A valine on one of the target's helices, flanked by polar neighbours, formed the hydrophobic centre of this site. The target was a carboxymuconolactone decarboxylase-like domain-containing protein from Burkholderiales, and the binder was a helical miniprotein of 73 residues.

Target sequence: MKPTDPTTAHSPVSPQGEAVRRHLLGDSTYEATMKNTTGLDREYQLYVTNQIFGRTWARGIISQQQLSLVNLAMLAGAARMEEWELHFKVALNVTQVPLVQLRELILHIGMYCGIPIGRDCMAIARKVLKDENVDLSVLDEEAPAGNKA

Starting binder: MTIEDYNEAKEVLREADPSVIMDGVNILRELKKKGKSGDDMSIDEAIEYLEKEKKKAPESKAYDVLIDFLESR

The predicted pose of the binder on its target:
Amino acid sequence: MKPTDPTTAHSPVSPQGEAVRRHLLGDSTYEATMKNTTGLDREYQLYVTNQIFGRTWARGIISQQQLSLVNLAMLAGAARMEEWELHFKVALNVTQVPLVQLRELILHIGMYCGIPIGRDCMAIARKVLKDENVDLSVLDEEAPAGNKA
Amino acid sequence: MTIEDYNEAKEVLREADPSVIMDGVNILRELKKKGKSGDDMSIDEAIEYLEKEKKKAPESKAYDVLIDFLESR
């Protein structure tokens, strides 16, 4: 076995992991992250790129919209609100989960994770939607007929 | 800038390149913060801000896409 880069002895970057990480989080964020690594965290950042983004996200067996919903639920359950905000932005802007579904997810989070966690998620969503000037008119439209009211 | 302007800017970003949308949305968020009084920063003020910020990240395609969009308004 030989090192992939003799000067650093680091694992090679997964092309699929890089492409997905750039797609979900942006080129600028990816470039800054990888440029700023040192010997302390270069393998960690390669691990994140290769395993998180290059595996489940890149495999496509669960769609990116579905993965965003799953991630938001798991992060809420773990009370990881900074990561929740990041992935709410990803769901809103990149994987394009419909806004009405994001609202429904927060309701479901409140049922299974407790009202305070649901409240925190709603507060983050309100801030992000306002900061990004998102058109909220779909949320003000009458819901389709059903038992959801 | 109106809510429609921000939403149209996001659509233009999506059409340009898949890896541009998150950069562009981050830029739009910062742009809105600069116009805190009201949500309606002028298009000329927005272009001026973006031109300044582009100098700090000359390789970023998101600034060019947004500036071109705003100049077409």

That valine, V94, lay against I21 and M22 of the binder's second helix. On one side, binder S19 and D23 hydrogen-bonded to target D27 and S28. On the other, binder R29 formed a salt bridge with target E132, while binder K32 reached target K130 and N133. From the binder's first helix, K10 and R14 engaged target N93, with R14 also reaching target Q96. All structures and changes in binding described here were computed, not measured.

## Mutant 1: position 21

I21->V was superior to the starting design by the score and became the current lead. In helix 2, the isoleucine had rested on target V94, whereas valine touched both N93 and V94. Binder S19 also gained a backbone hydrogen bond with target D27. The shorter branched side chain may have let the helix settle more closely.

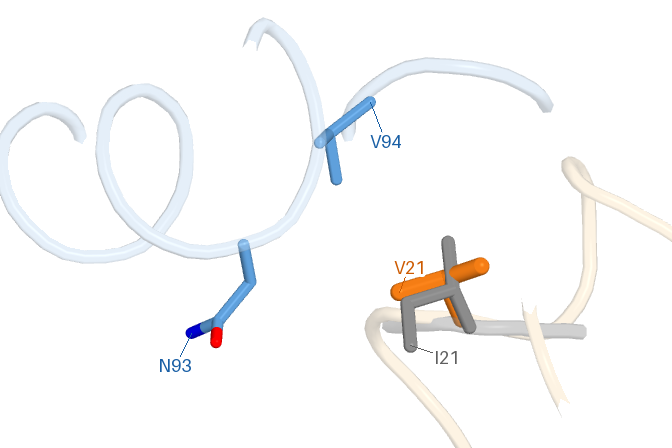
I21->V beside target N93 and V94, with the old side chain gray, the new one orange and target residues blue. Dashes in these pictures mark polar contacts in a single prediction; the text follows the consensus of the predictions, so the two can differ.

## Mutant 2: position 6

Y6->W left the score essentially unchanged and was not kept. The larger ring in helix 1 extended the contact from target N133 to E132 as well, but binder R29 lost its contact with target D131, so the changes may have offset each other.

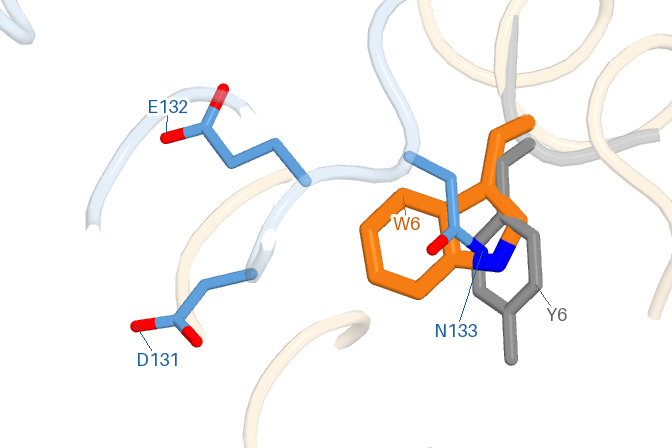
Y6->W near target D131, E132 and N133.

## Mutant 3: position 20

With V20->A, binding was expected to stay about the same, and the current lead stood. This loop valine had only grazed target D27, so alanine gave up little by losing touch with it.

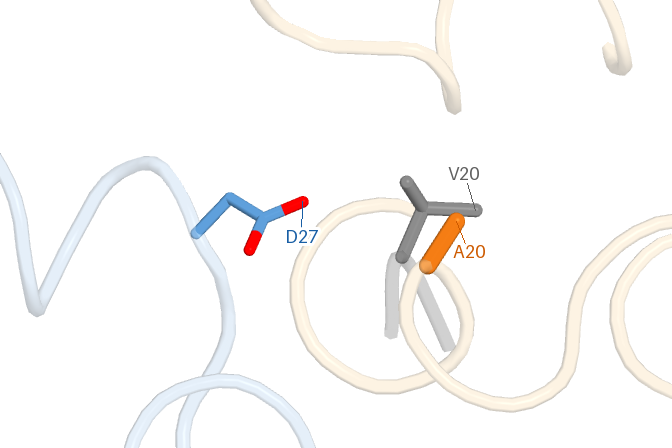
V20->A beside target D27.

## Mutant 4: helices 1 and 3

I3->V + Y6->W + N7->K + E48->A was expected to be a stronger binder, and all four swaps were carried forward. In helix 1, V3 lay against target N133 as well as D135, and W6 spanned target E132 and N133. K7 gave up the asparagine's hydrogen bond to the target N133 backbone, while position 48, in helix 3, stayed off the interface. Tryptophan alone had made no difference, so the gain presumably needed at least one of its companions.

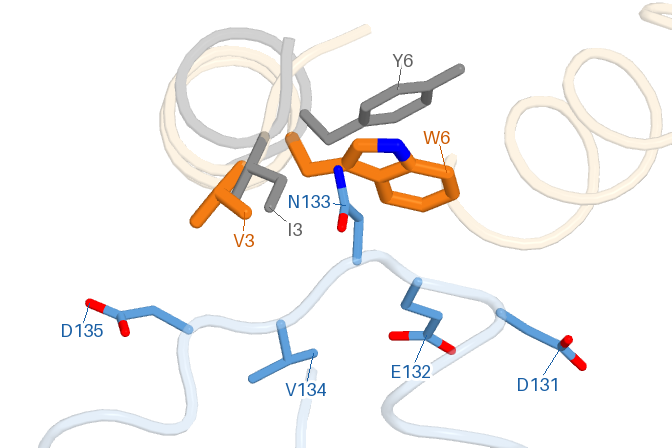
I3->V + Y6->W along target residues D131 to D135.

## Mutant 5: position 39

D39->N scored level with the current lead and was set aside. It removed a negative charge from a loop position that made no lasting contact with the target in either form.

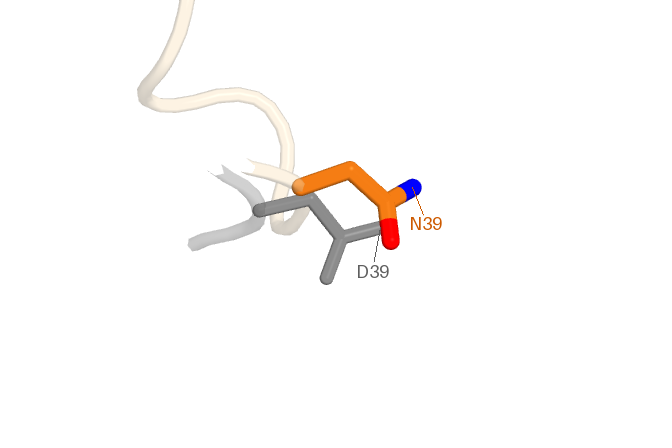
D39->N, with no target residue close enough to draw.

## Mutant 6: position 71

The score was also indifferent to E71->K, which was not adopted. Neither side chain at this helix 4 position engaged the target, which probably explained why even a charge reversal passed unnoticed.

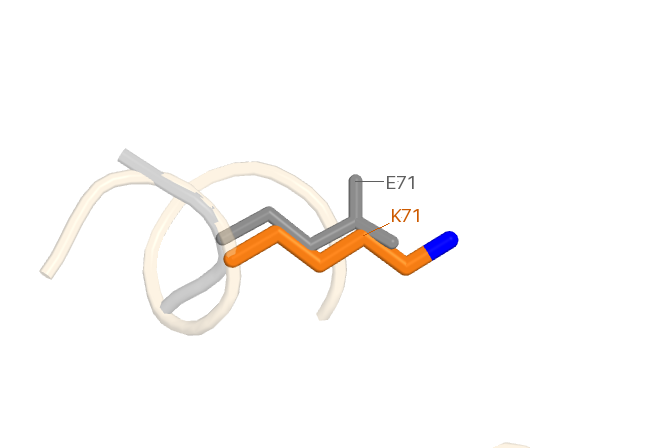
E71->K, with no target residue within drawing range.

## Mutant 7: position 17

D17->V was expected to bind about as well as the current lead, which stayed in place. Valine removed a negative loop charge near target D27, in principle a relief. However, binder D23 now lay near that same aspartate, and binder K32 shifted from target D131 to N133, perhaps cancelling any benefit.

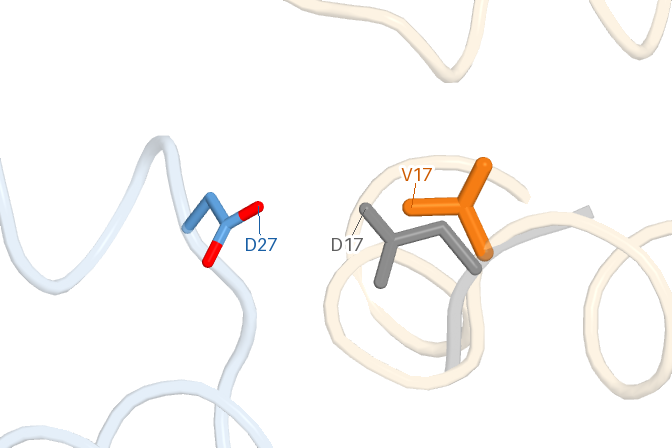
D17->V near target D27.

## Mutant 8: helix 2 and the preceding loop

S19->Y + M22->F + R29->K + K32->P was far inferior by the score, and the complex could not be modelled reliably. M22 had nestled among target L25, K89, V90 and V94, where a rigid ring might fit poorly. Proline, which tends to break helices, also removed the lysine that bonded to the backbone of target K130 and D131. No single swap could be blamed.

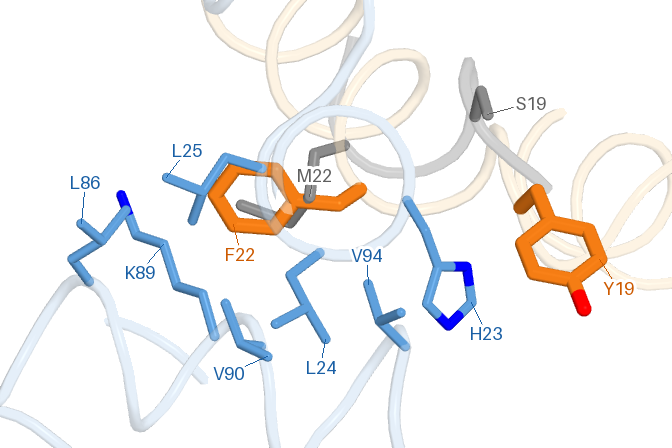
M22->F + S19->Y with target residues including H23, L25, K89, V90 and V94.

## Mutant 9: positions 3, 14, 21 and 32

A much weaker binder was expected from V3->M + R14->A + V21->L + K32->L. No dependable pose emerged, leaving only the old contacts as clues. Binder R14 and K32 had both donated hydrogen bonds to the target backbone, the first at N93 and the second at K130 and D131. Alanine and leucine side chains could not do that.

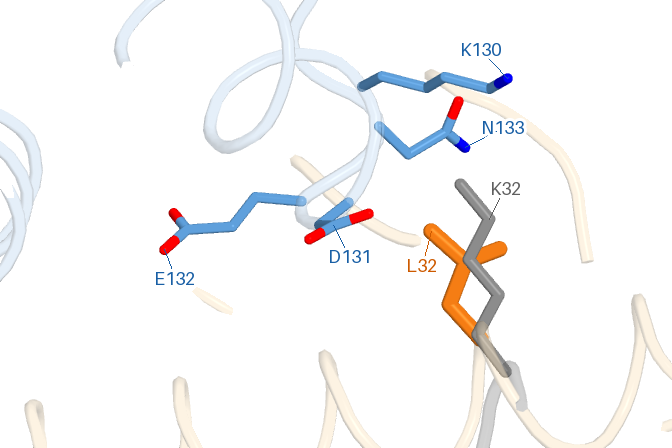
K32->L beside target K130, D131, E132 and N133.

## Mutant 10: positions 3, 20, 21 and 23

By the score, V3->S + V20->I + V21->A + D23->Q was greatly inferior. Its placement on the target was uncertain. Binder D23 had hydrogen-bonded to target S28 and the backbone of D27 and S28, an arrangement the longer glutamine might not reproduce. Alanine at 21 also offered less surface to target N93 and V94.

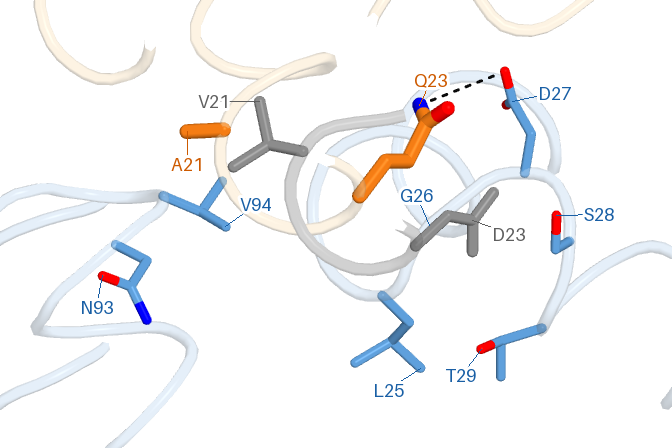
D23->Q + V21->A with target L25 to T29, N93 and V94.

## Mutant 11: position 3

V3->I, a return to the starting residue, made no appreciable difference to the score, so valine stayed. Both side chains lay against target N133 and D135, suggesting that valine here had not been essential to the gain in mutant 4.

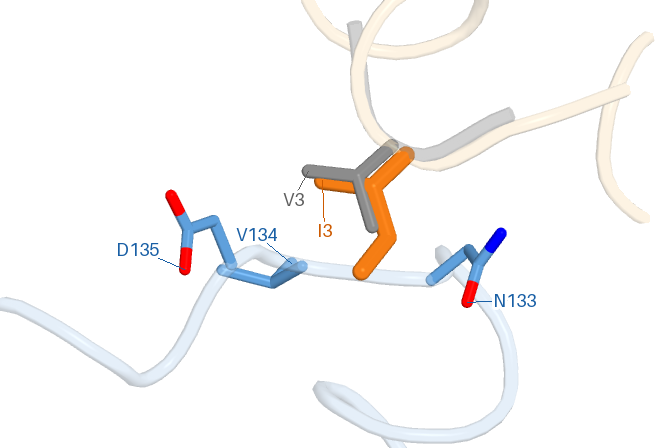
V3->I beside target N133, V134 and D135.

## Mutant 12: positions 1, 14, 23 and 29

M1->K + R14->Y + D23->H + R29->H was expected to be a far weaker binder. Hydrogen bonds disappeared across the interface: from position 1 to target N133, from 14 to the target N93 backbone, and from 23 to the backbone of target D27 and S28. H29 still hydrogen-bonded to target E132, but without the salt bridge. New packing of Y14 on target V94 apparently could not compensate.

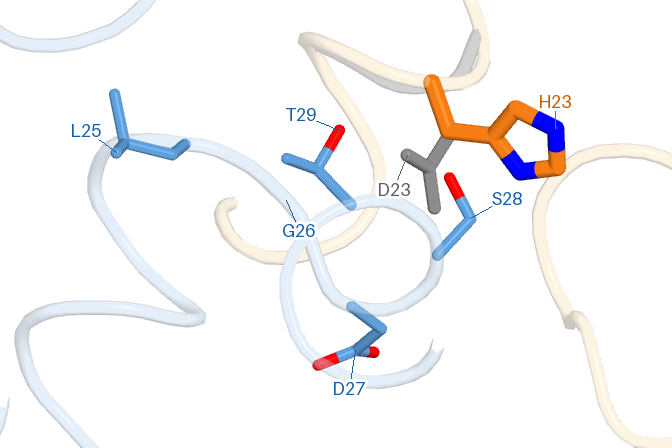
D23->H against target residues L25 to T29.

## Mutant 13: position 22

M22->L was inferior by the score and was dropped. Leucine kept the contacts with target L25, K89 and V94 but no longer reached V90. Since both residues were hydrophobic, the likely difference was shape, with the flexible, unbranched methionine extending farther into the patch.

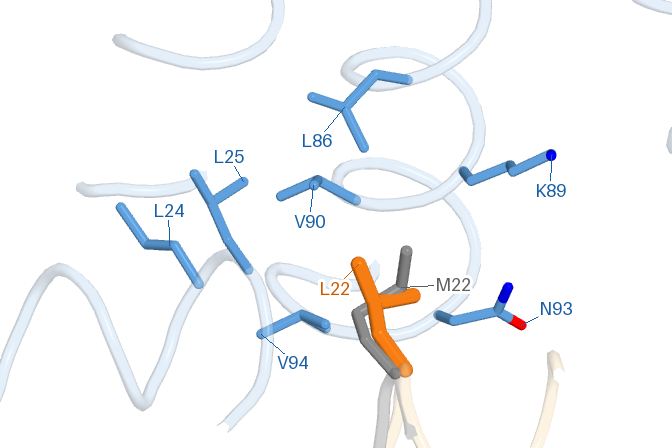
M22->L among target residues including L25, K89, V90 and V94.

## Mutant 14: positions 2, 11, 14 and 22

T2->H + E11->L + R14->Q + M22->N came out far inferior by the score, with no trustworthy pose. Binder T2 and E11 had had little or no contact, so suspicion fell on the other swaps. Asparagine put a short polar group where methionine had met a hydrophobic patch, and glutamine lacked the reach of the arginine that bonded to target N93.

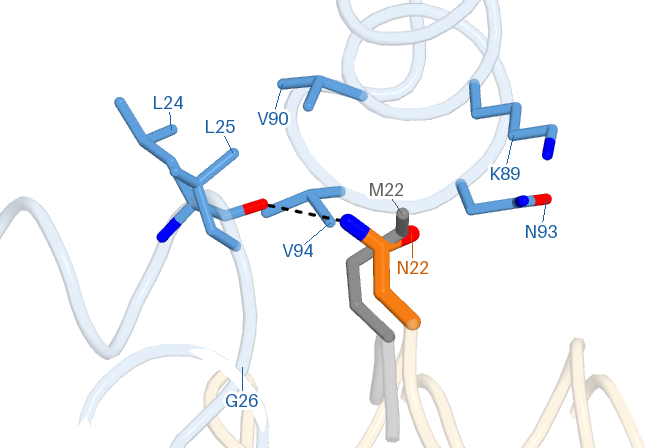
M22->N with target residues including L25, K89, V90 and V94.

## Mutant 15: positions 1, 3, 14 and 29

Much weaker binding was expected for M1->L + V3->A + R14->A + R29->Y. L1 and A14 lost touch with the target, and A3 kept target N133 but let go of D135. Y29 lay across target K89, D131 and E132, though it offered E132 a neutral hydrogen bond in place of a salt bridge. The lost polar links plausibly outweighed the added packing.

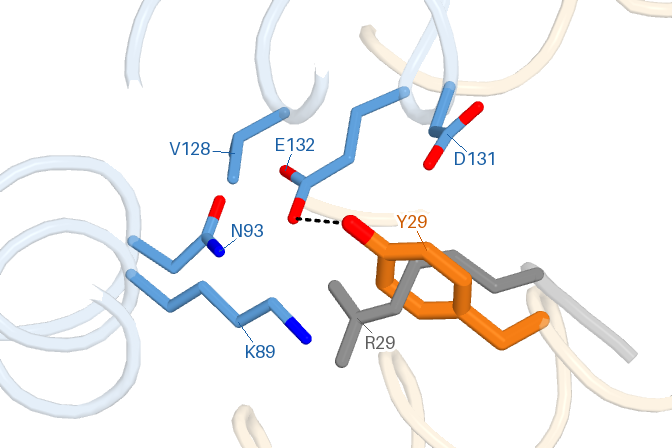
R29->Y among target K89, N93, V128, D131 and E132.

## Mutant 16: positions 11, 21, 23 and 29

E11->M + V21->L + D23->Q + R29->E was inferior by a wide margin on the score and could not be placed with confidence. Glutamate at 29 would have faced target E132 with a like charge, turning attraction into repulsion. The loss of binder D23 beside target S28 may have added to the damage.

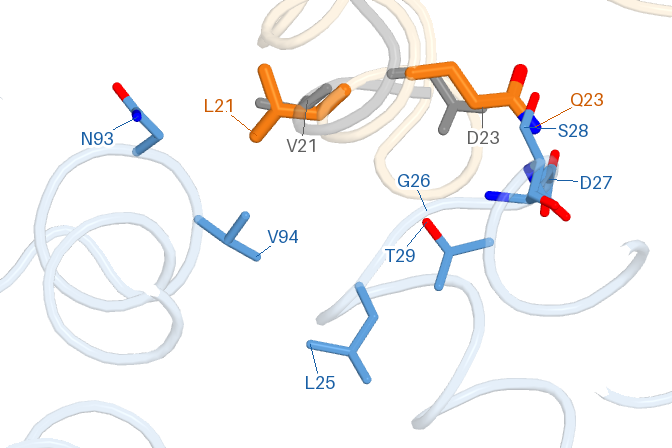
D23->Q + V21->L laid onto the earlier design's pose, near target L25 to T29, N93 and V94.

## Mutant 17: positions 6, 18, 19 and 23

W6->Y + P18->E + S19->G + D23->S was expected to bind far more weakly, and its pose was unresolved. Binder P18 had brushed target H23, while S19 had met target R22 and D27. Removing proline and introducing glycine probably loosened this loop, just as the neighbouring helix lost the aspartate that held target S28.

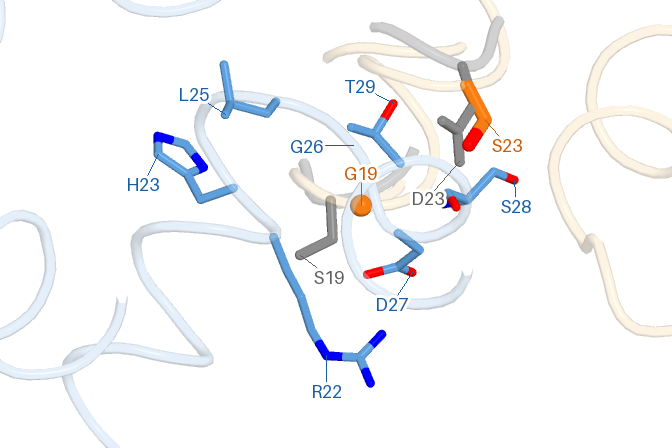
D23->S + S19->G laid onto the earlier design's pose, near target R22, H23 and L25 to T29.

## Mutant 18: positions 10, 14, 22 and 32

The score rated K10->E + R14->L + M22->F + K32->S far inferior, and no reliable complex was obtained. Binder K10 had hydrogen-bonded to target N93 and formed a salt bridge with E132, which glutamate would tend to repel. The binder also lost R14, K32 and the flexible M22, leaving several possible causes.

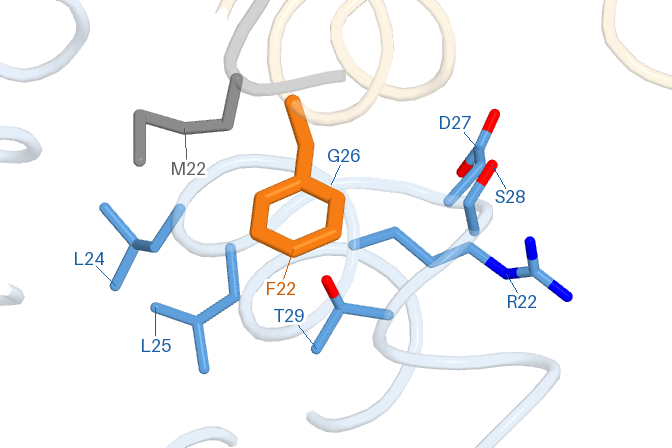
M22->F laid onto the earlier design's pose, near target R22 and L24 to T29.

## Mutant 19: positions 12, 17, 20 and 37

V12->A + D17->A + V20->A + S37->G was superior by the score and became the current lead. Position 12 in helix 1 and loop position 37 stayed off the interface, and A20 still only grazed target D27. A17 removed a like charge near D27, and binder S19 gained a hydrogen bond to that residue, although binder D23 now sat close to it. D17->V had produced similar changes without benefit, so the contacts did not fully explain the gain.

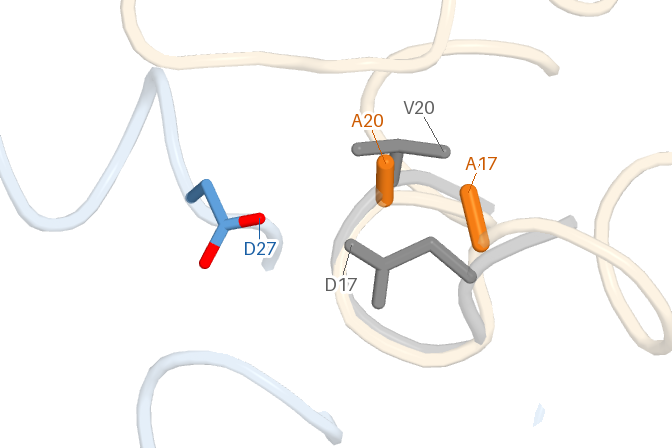
D17->A + V20->A beside target D27.

## The resulting design

Mutant 19 was the best design overall and was expected to be a far stronger binder than the start. It carried I3->V + Y6->W + N7->K + V12->A + D17->A + V20->A + I21->V + S37->G + E48->A.

Final binder: MTVEDWKEAKEALREAAPSAVMDGVNILRELKKKGKGGDDMSIDEAIAYLEKEKKKAPESKAYDVLIDFLESR

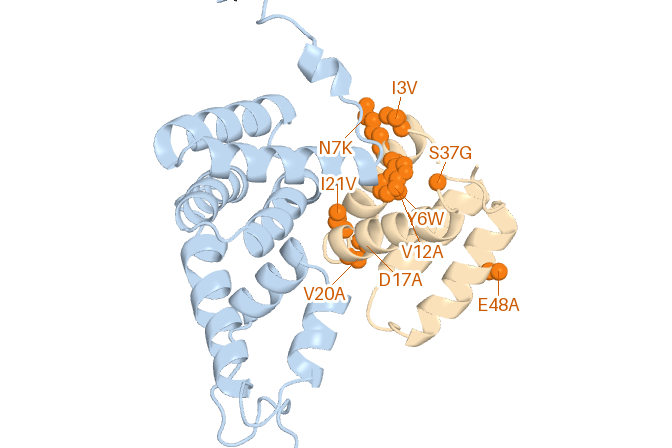
The whole final complex, with the target pale blue, the binder pale orange and side chains that differ from the start as orange spheres.

## What the predictions favored

The clearest preferences, each isolated by a single swap, lay at the hydrophobic centre. The predictions favored valine over isoleucine at binder position 21, against target N93 and V94, and methionine over leucine at 22, reaching to target V90.

Around that centre, they favored designs that kept the binder's polar links: K10 to target N93 and E132, R14 to N93 and Q96, D23 to S28 and the adjoining backbone, R29 to E132, and K32 to the backbone of K130 and D131. These binder residues were only ever replaced in groups, so their individual importance remained an inference. Binder positions 3, 6, 17, 20, 39 and 71 tolerated the single swaps tried.

For this target, the predictions therefore pointed to a compact hydrophobe beside a long flexible one, a short acid at 23, and long basic side chains facing the target's carbonyls and acids. They argued against combinations that put rings or polar groups at 22, reversed the charges facing target E132, or stripped away the hydrogen bonds to the target's backbone.